Engineer: The target is a DUF6900 domain-containing protein from Eubacteriales, possibly just one domain of it, and the binder is a 67-residue minibinder.

Target sequence: MKELSKKELESLVEIARKHIYPVEARGDLETRDNDSEDFLDVSVWSIKAALTAAYELGKESSQNKRSGRKISLTTADGIPESLSNLWYTGDCDIATFTDAVEDSRTGAELVRNLGRLKLFRKFTLQRETDTKIRLKGTDRMGNISYLTVTK

Starting binder: SRAARRRARRASRRIEAPILQALLERTLAAIDADPDPGARYEVEIVIWLDRDDGSIIAADVTGRRIN

This is the structural model for those sequences.
Amino acid sequence: MKELSKKELESLVEIARKHIYPVEARGDLETRDNDSEDFLDVSVWSIKAALTAAYELGKESSQNKRSGRKISLTTADGIPESLSNLWYTGDCDIATFTDAVEDSRTGAELVRNLGRLKLFRKFTLQRETDTKIRLKGTDRMGNISYLTVTK
Amino acid sequence: SRAARRRARRASRRIEAPILQALLERTLAAIDADPDPGARYEVEIVIWLDRDDGSIIAADVTGRRIN
């Protein structure tokens, strides 16, 4: 089972607080190792409401992913130092990278716009269809990465 | 306007950048925790952008051992 992100957990706790009165009263879902605090008297309707809200939140999130434009960057052989600097200290932060992708509708545009960012030393347009662009890149250390972008 | 949409996209993406950085750092820590000096990992970074305003809808970083 994959762990939820901190943001996802906080959203579920908020749903529980909104729909389940004893959770609202205690403020969180953390285990306190105290039976009087950790065992809650909860109605079946409150449980149903919270579960329904959580399910709808998950469904809505999945629908947004399906309708969005997907960027996938895959590297082999661990994580090159240049990639770990991508959003934080390098010449190319996440906003700059995603703007370059958003400005690109064709493979040629994508190669040109990403080339200006110097994220990779060499770019090859590997494949382009009506729905997808795939680039093969070599970073400054010679590591190979693949970038796939939906149109 | 196009300029307003671009500013909104940049603001949204900057709000999401700390989340992506945290995901990357957690993945790197997990890879570094592997005691096998020969372990090799494939890292995938996925970002979903809203088609209308370019804001980040979702992001994930995963590491998979490939040997």

What does the site look like?

Analyst: The target's strand from Arg69 to Thr75 pairs with the binder's first strand. The binder's helix lies across hydrophobic target residues, including Trp87 and Ile94, and reaches an acidic patch of Asp99, Glu102 and Asp103. All structures and binding outcomes here are computed, not measured.

Engineer: In the binder's helix, Gln21 rests against the target's Trp87 and Tyr88. Does Q21R push predicted affinity up or down?

Analyst: Neither, it seems. Arginine keeps only the Tyr88 contact, suggesting that touching Trp87 from here matters little. The starting binder remains the working design.

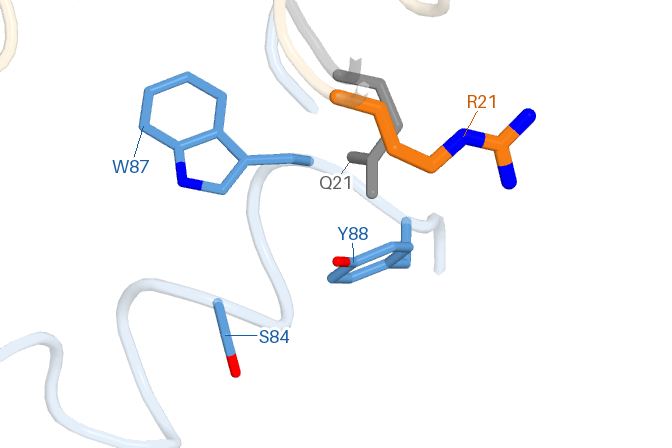
Q21R near target Ser84, Trp87 and Tyr88, with the old side chain gray, the new one orange and target residues blue. The close-ups each come from a single predicted structure, whose polar contacts are dashed; only those that persist from model to model count as bonds in the text.

Engineer: Next door, Leu20 touches the target's Trp87 and Ile94. Does modelled binding drop after L20W?

Analyst: No, it stays level, so leucine stays. Tryptophan touches only Ile94, and binder Arg13 loses its links to target Thr98 and Asp99. The extra bulk apparently buys nothing.

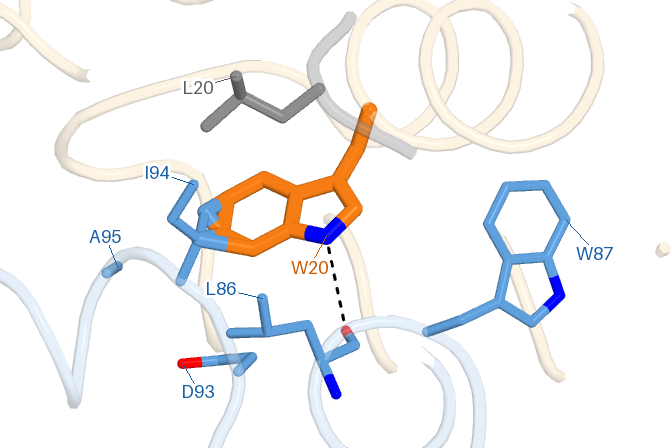
L20W with target Trp87, Ile94 and Ala95.

Engineer: Binder loop residue Arg51 hydrogen-bonds to the target backbone at Ser67 and Lys151 and lies against Gly68 and Arg69. Is the R51D variant predicted to bind more tightly?

Analyst: No, less tightly. Aspartate touches Gly68 and bonds to the Arg69 backbone, but both original hydrogen bonds disappear, probably because it lacks arginine's reach and donor groups.

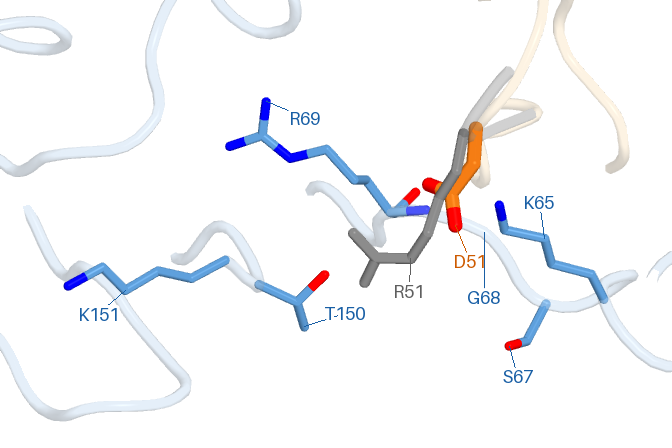
R51D with target Ser67, Gly68, Arg69 and Lys151.

Engineer: On the binder's first strand, Glu44 hydrogen-bonds to target Ser72. Which way does E44V move computed affinity?

Analyst: Neither way, and it is not kept. Valine trades that bond for contact with target Thr74, perhaps an even exchange.

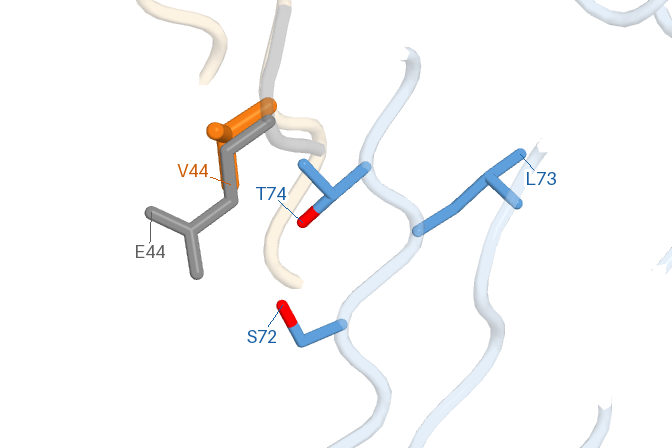
E44V with target Ser72, Leu73 and Thr74.

Engineer: The binder's helical Arg26 has no steady target contact, while Ala58 on its second strand touches target Lys65. Does predicted binding fall with R26Q and A58G together?

Analyst: No, it rises, and both enter the working design. Gln26 makes no steady contact and Gly58 only grazes Lys65, but binder Ala17, Ile45 and Ile47 gain packing against target Ile94, Leu73 and Ile71, respectively. The binder may settle better, though neither substitution can be credited alone.

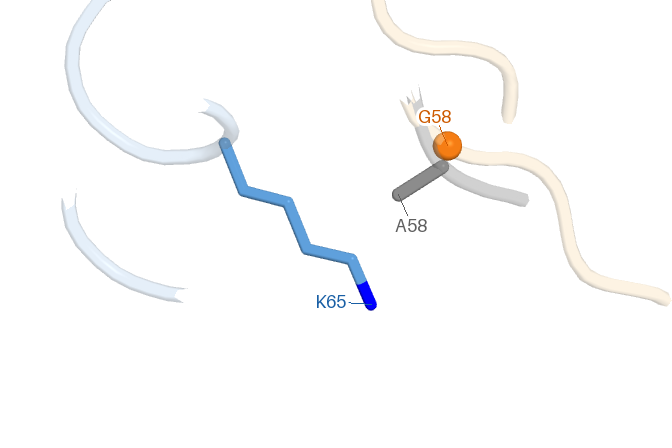
A58G with target Lys65.

Engineer: Ala4, early in the binder's helix, has no lasting target contact. Should the A4E variant bind more tightly than the working design?

Analyst: No, it is predicted to bind about as tightly, and is set aside. Glutamate finds no partner either, which may explain the indifference.

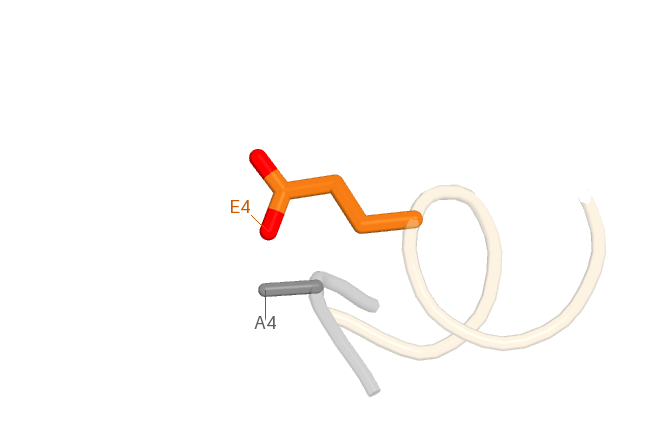
A4E, with no target residue close enough to draw.

Engineer: Ala59, on the binder's second strand, also lacks a steady partner. Does A59V send expected affinity up or down?

Analyst: Up, and it is carried forward. Valine has no steady target contact either, so the contacts don't explain this. Its preference for strands might stabilize the binder's fold.

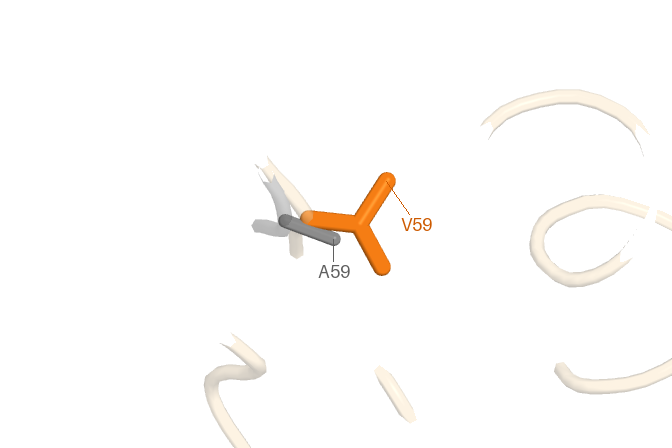
A59V, with no target residue within drawing range.

Engineer: The binder's helical Arg13 touches target Ala95, hydrogen-bonds to Thr98 and forms a salt bridge with Asp99. Binder loop residue Ile56 leans on target Ile94. Does computed binding go down with R13K plus I56H?

Analyst: Yes, sharply. Lysine preserves arginine's interactions, whereas His56 loses Ile94. That missing hydrophobic contact is the likelier cause, although the substitutions are not separated.

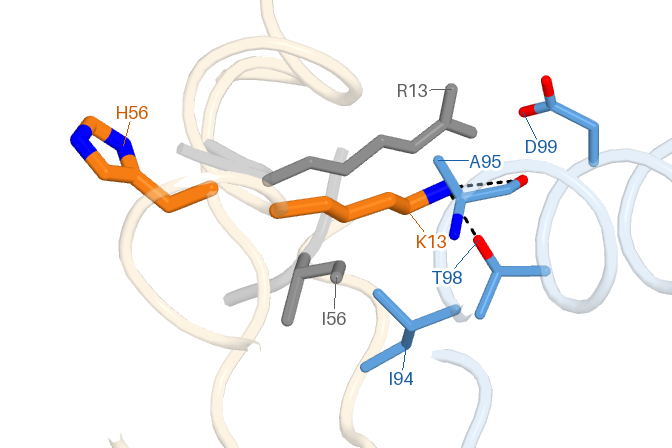
R13K and I56H with target Ile94, Ala95, Thr98 and Asp99.

Engineer: Another variant pairs R13A, at that same arginine, with V46T, where the binder's first strand touches target Lys70. Is modelled binding tighter?

Analyst: No, about the same, so neither is adopted here. Thr46 keeps Lys70, while Ala13 only brushes target Ile94 and Ala95. New salt bridges from binder Arg2 and Arg5 to the acidic patch may balance the losses.

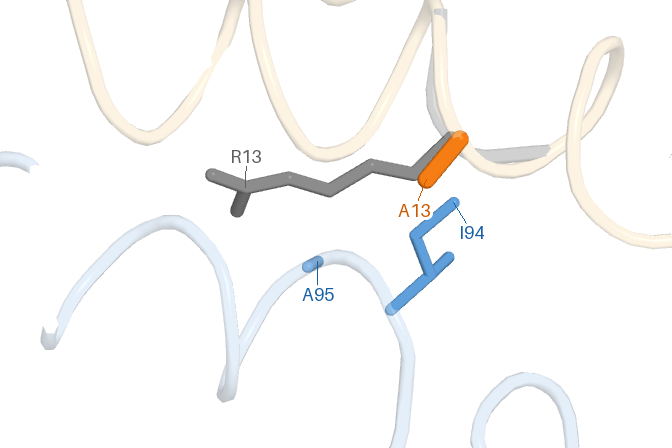
R13A near target Ile94 and Ala95, with the old binder laid onto the new pose.

Engineer: Binder Ile45 pairs backbones with target Leu73 and packs against Leu86 and Trp87. Does I45L raise or lower predicted affinity?

Analyst: Neither, apparently, so isoleucine stays. Leucine holds the pairing and Trp87, and touches target Leu83 instead of Leu86. Either hydrophobic shape seems to fit.

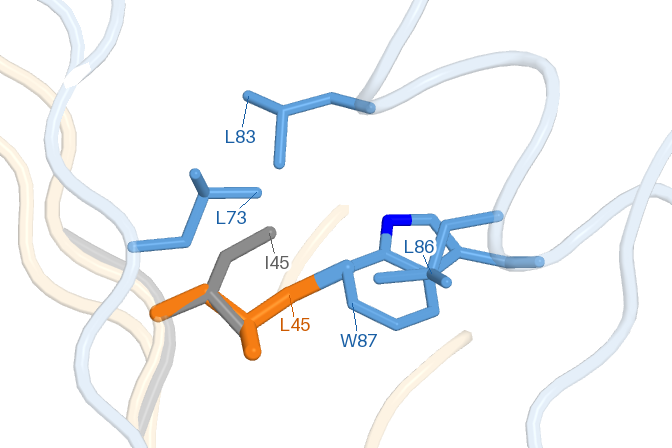
I45L with target Leu73, Leu83, Leu86 and Trp87.

Engineer: Further along that strand, Leu49 pairs with the target's Arg69 backbone and touches Ile71 and Thr98. Does expected binding decline when L49D is combined with R51H, which replaces the arginine bonded to target Ser67 and Lys151?

Analyst: Yes, greatly. The binder cannot be placed reliably, so its new contacts are unknown. Burying a charge and losing the loop's hydrogen bonds could both contribute.

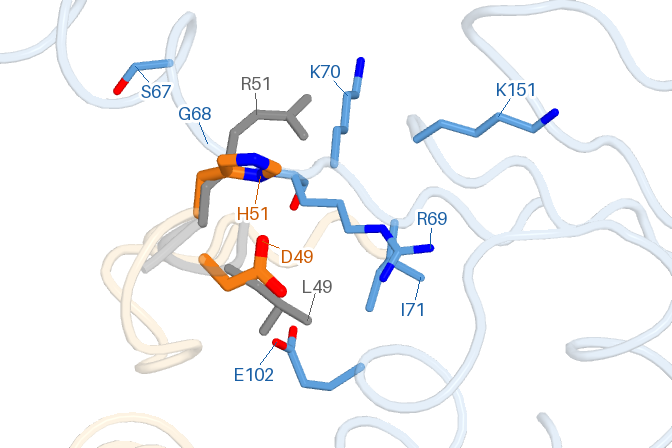
L49D and R51H laid onto the earlier design's pose, near target Ser67, Arg69, Ile71 and Lys151.

Engineer: Take R13A alone, removing the side chain that meets target Ala95, Thr98 and Asp99. Is this variant predicted to hold more tightly?

Analyst: Yes, and it becomes the working design. Alanine keeps Ala95, while binder Arg2, Arg5 and Arg6 gain salt bridges to target Asp103, Glu102 and Asp99, respectively. A small residue may let the helix settle against that patch. The comparison also suggests that V46T cancels this benefit in the paired variant.

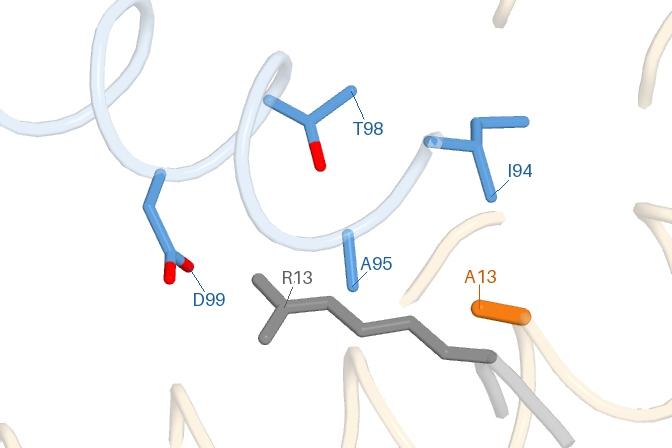
R13A with target Ile94, Ala95, Thr98 and Asp99.

Engineer: Binder Arg51 still bonds to the target's Ser67 and Lys151 backbones. In this working design, does R51D move computed affinity up or down?

Analyst: Far down. Aspartate retains only the contact with target Gly68, again suggesting that arginine's hydrogen bonds anchor the loop.

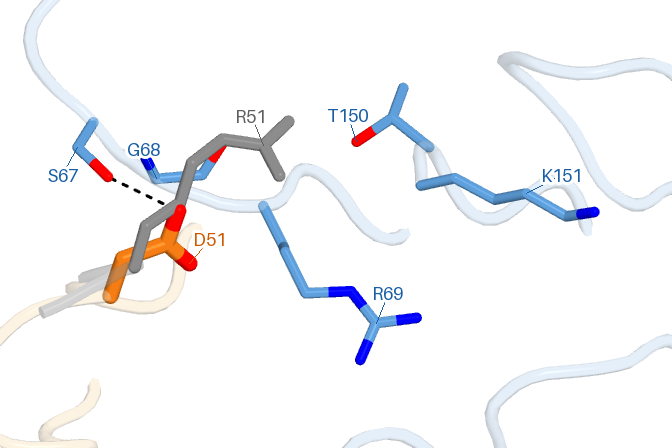
R51D with target Ser67, Gly68, Arg69 and Lys151.

Engineer: Gly38, in a binder loop, makes no stable target contact. Does predicted binding weaken after G38D?

Analyst: No, it holds level, and glycine stays. Aspartate also has no partner, so its charge probably matters little there.

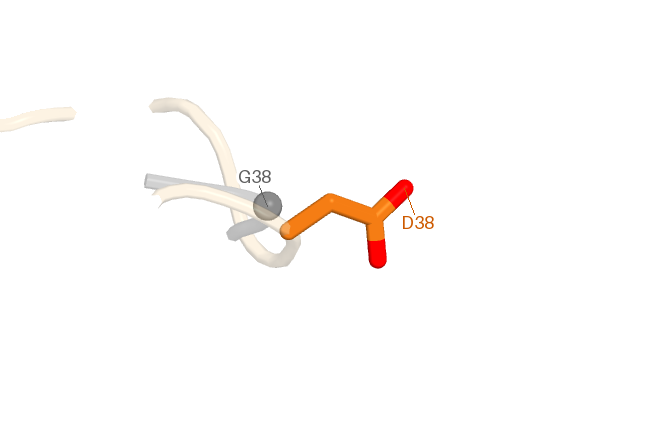
G38D, with no target residue near enough to show.

Engineer: The binder's helical Arg2 bridges to target Asp103. Its strand residue Ile47 pairs with target Ile71 and sits against Trp87, Ile94 and Thr98. Does R2I with I47L tighten modelled binding?

Analyst: No, it loosens it. Ile2 loses the salt bridge, and Leu47 keeps the pairing but exchanges its packing partners for target Phe97. Either lost charge or altered shape could be responsible.

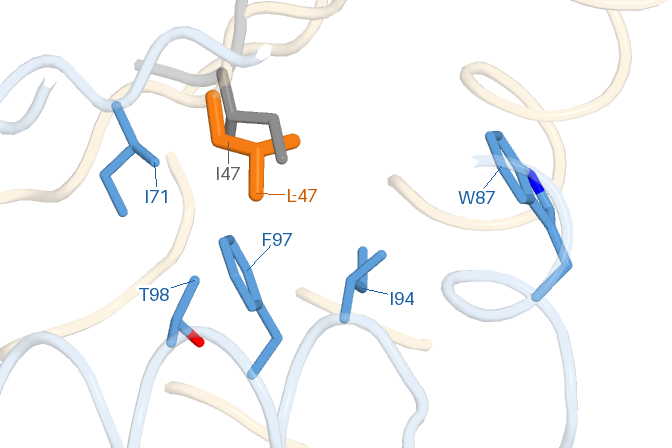
I47L with target Ile71, Trp87, Ile94, Phe97 and Thr98.

Engineer: Binder Glu44 bonds to target Ser72, and neighboring Ile45 pairs with target Leu73 and touches Leu86. Where do E44Q and I45R together take expected affinity?

Analyst: Down. Gln44 bonds to target Thr74 instead, while Arg45 keeps the pairing and lies against target Leu83 and Trp87. Since position 44 tolerates valine, a charge among hydrophobic residues is the stronger suspect, though it is not isolated.

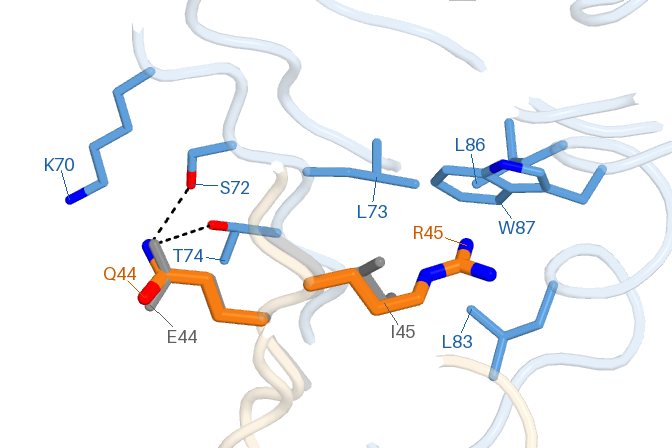
E44Q and I45R with target Ser72, Thr74, Leu83, Leu86 and Trp87.

Engineer: R51L puts a hydrophobic residue where the binder's loop bonds to target Ser67 and Lys151. Does computed binding go down?

Analyst: Yes, it does. Leucine still lies against target Gly68 and Arg69 but makes neither hydrogen bond. Together with the aspartate variants, this suggests that packing alone cannot replace arginine.

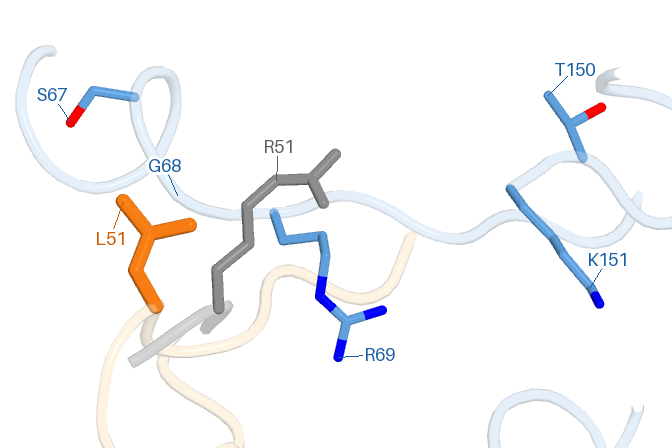
R51L with target Ser67, Gly68, Arg69 and Lys151.

Engineer: Trp48, on the binder's first strand, rests on target Lys65 and Lys70. Is the W48D variant expected to bind more tightly?

Analyst: No, less tightly. Aspartate only skims target Gly68, Arg69 and Lys70. Despite the complementary charge, the long lysine side chains seem better served by a broad aromatic ring.

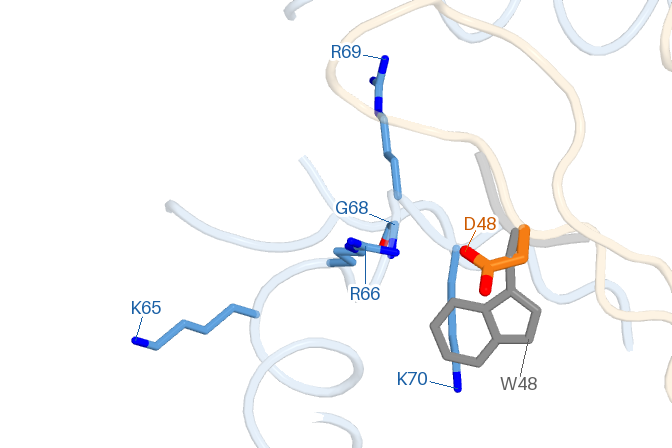
W48D with target Lys65, Gly68, Arg69 and Lys70.

Engineer: Which design ranks best overall?

Analyst: The one carrying R13A, R26Q, A58G and A59V. Its predicted binding is far better than the start's, and its interface is modelled with confidence.

Final sequence: SRAARRRARRASARIEAPILQALLEQTLAAIDADPDPGARYEVEIVIWLDRDDGSIIGVDVTGRRIN

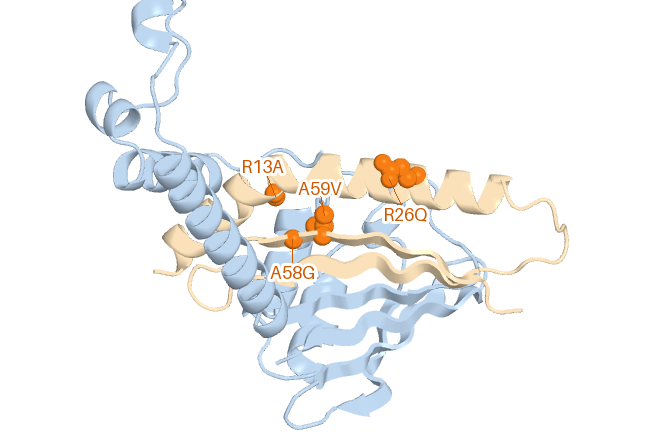
The whole final complex, with the target pale blue, the binder pale orange and side chains that differ from the start as orange spheres.

Engineer: What does this target want from a binder?

Analyst: The predictions favor a strand paired with the target's through binder positions 43, 45, 47 and 49, all hydrophobic. Position 45 accepts isoleucine or leucine, while Val46, Ile47, Leu49 and the loop's Ile56 are safest retained, on evidence from paired substitutions. They also favor tryptophan at 48 against the target's lysines and arginine at 51 to reach its backbone.

In the binder's helix, they favor a small residue at 13 and arginines at 2, 5, 6, 9 and 10 facing the acidic patch. Outside the main contacts, Val59 helps, as does Gln26 together with Gly58. They argue against aspartate at 48, aspartate or leucine at 51 and, less certainly, charged side chains at 45 and 49.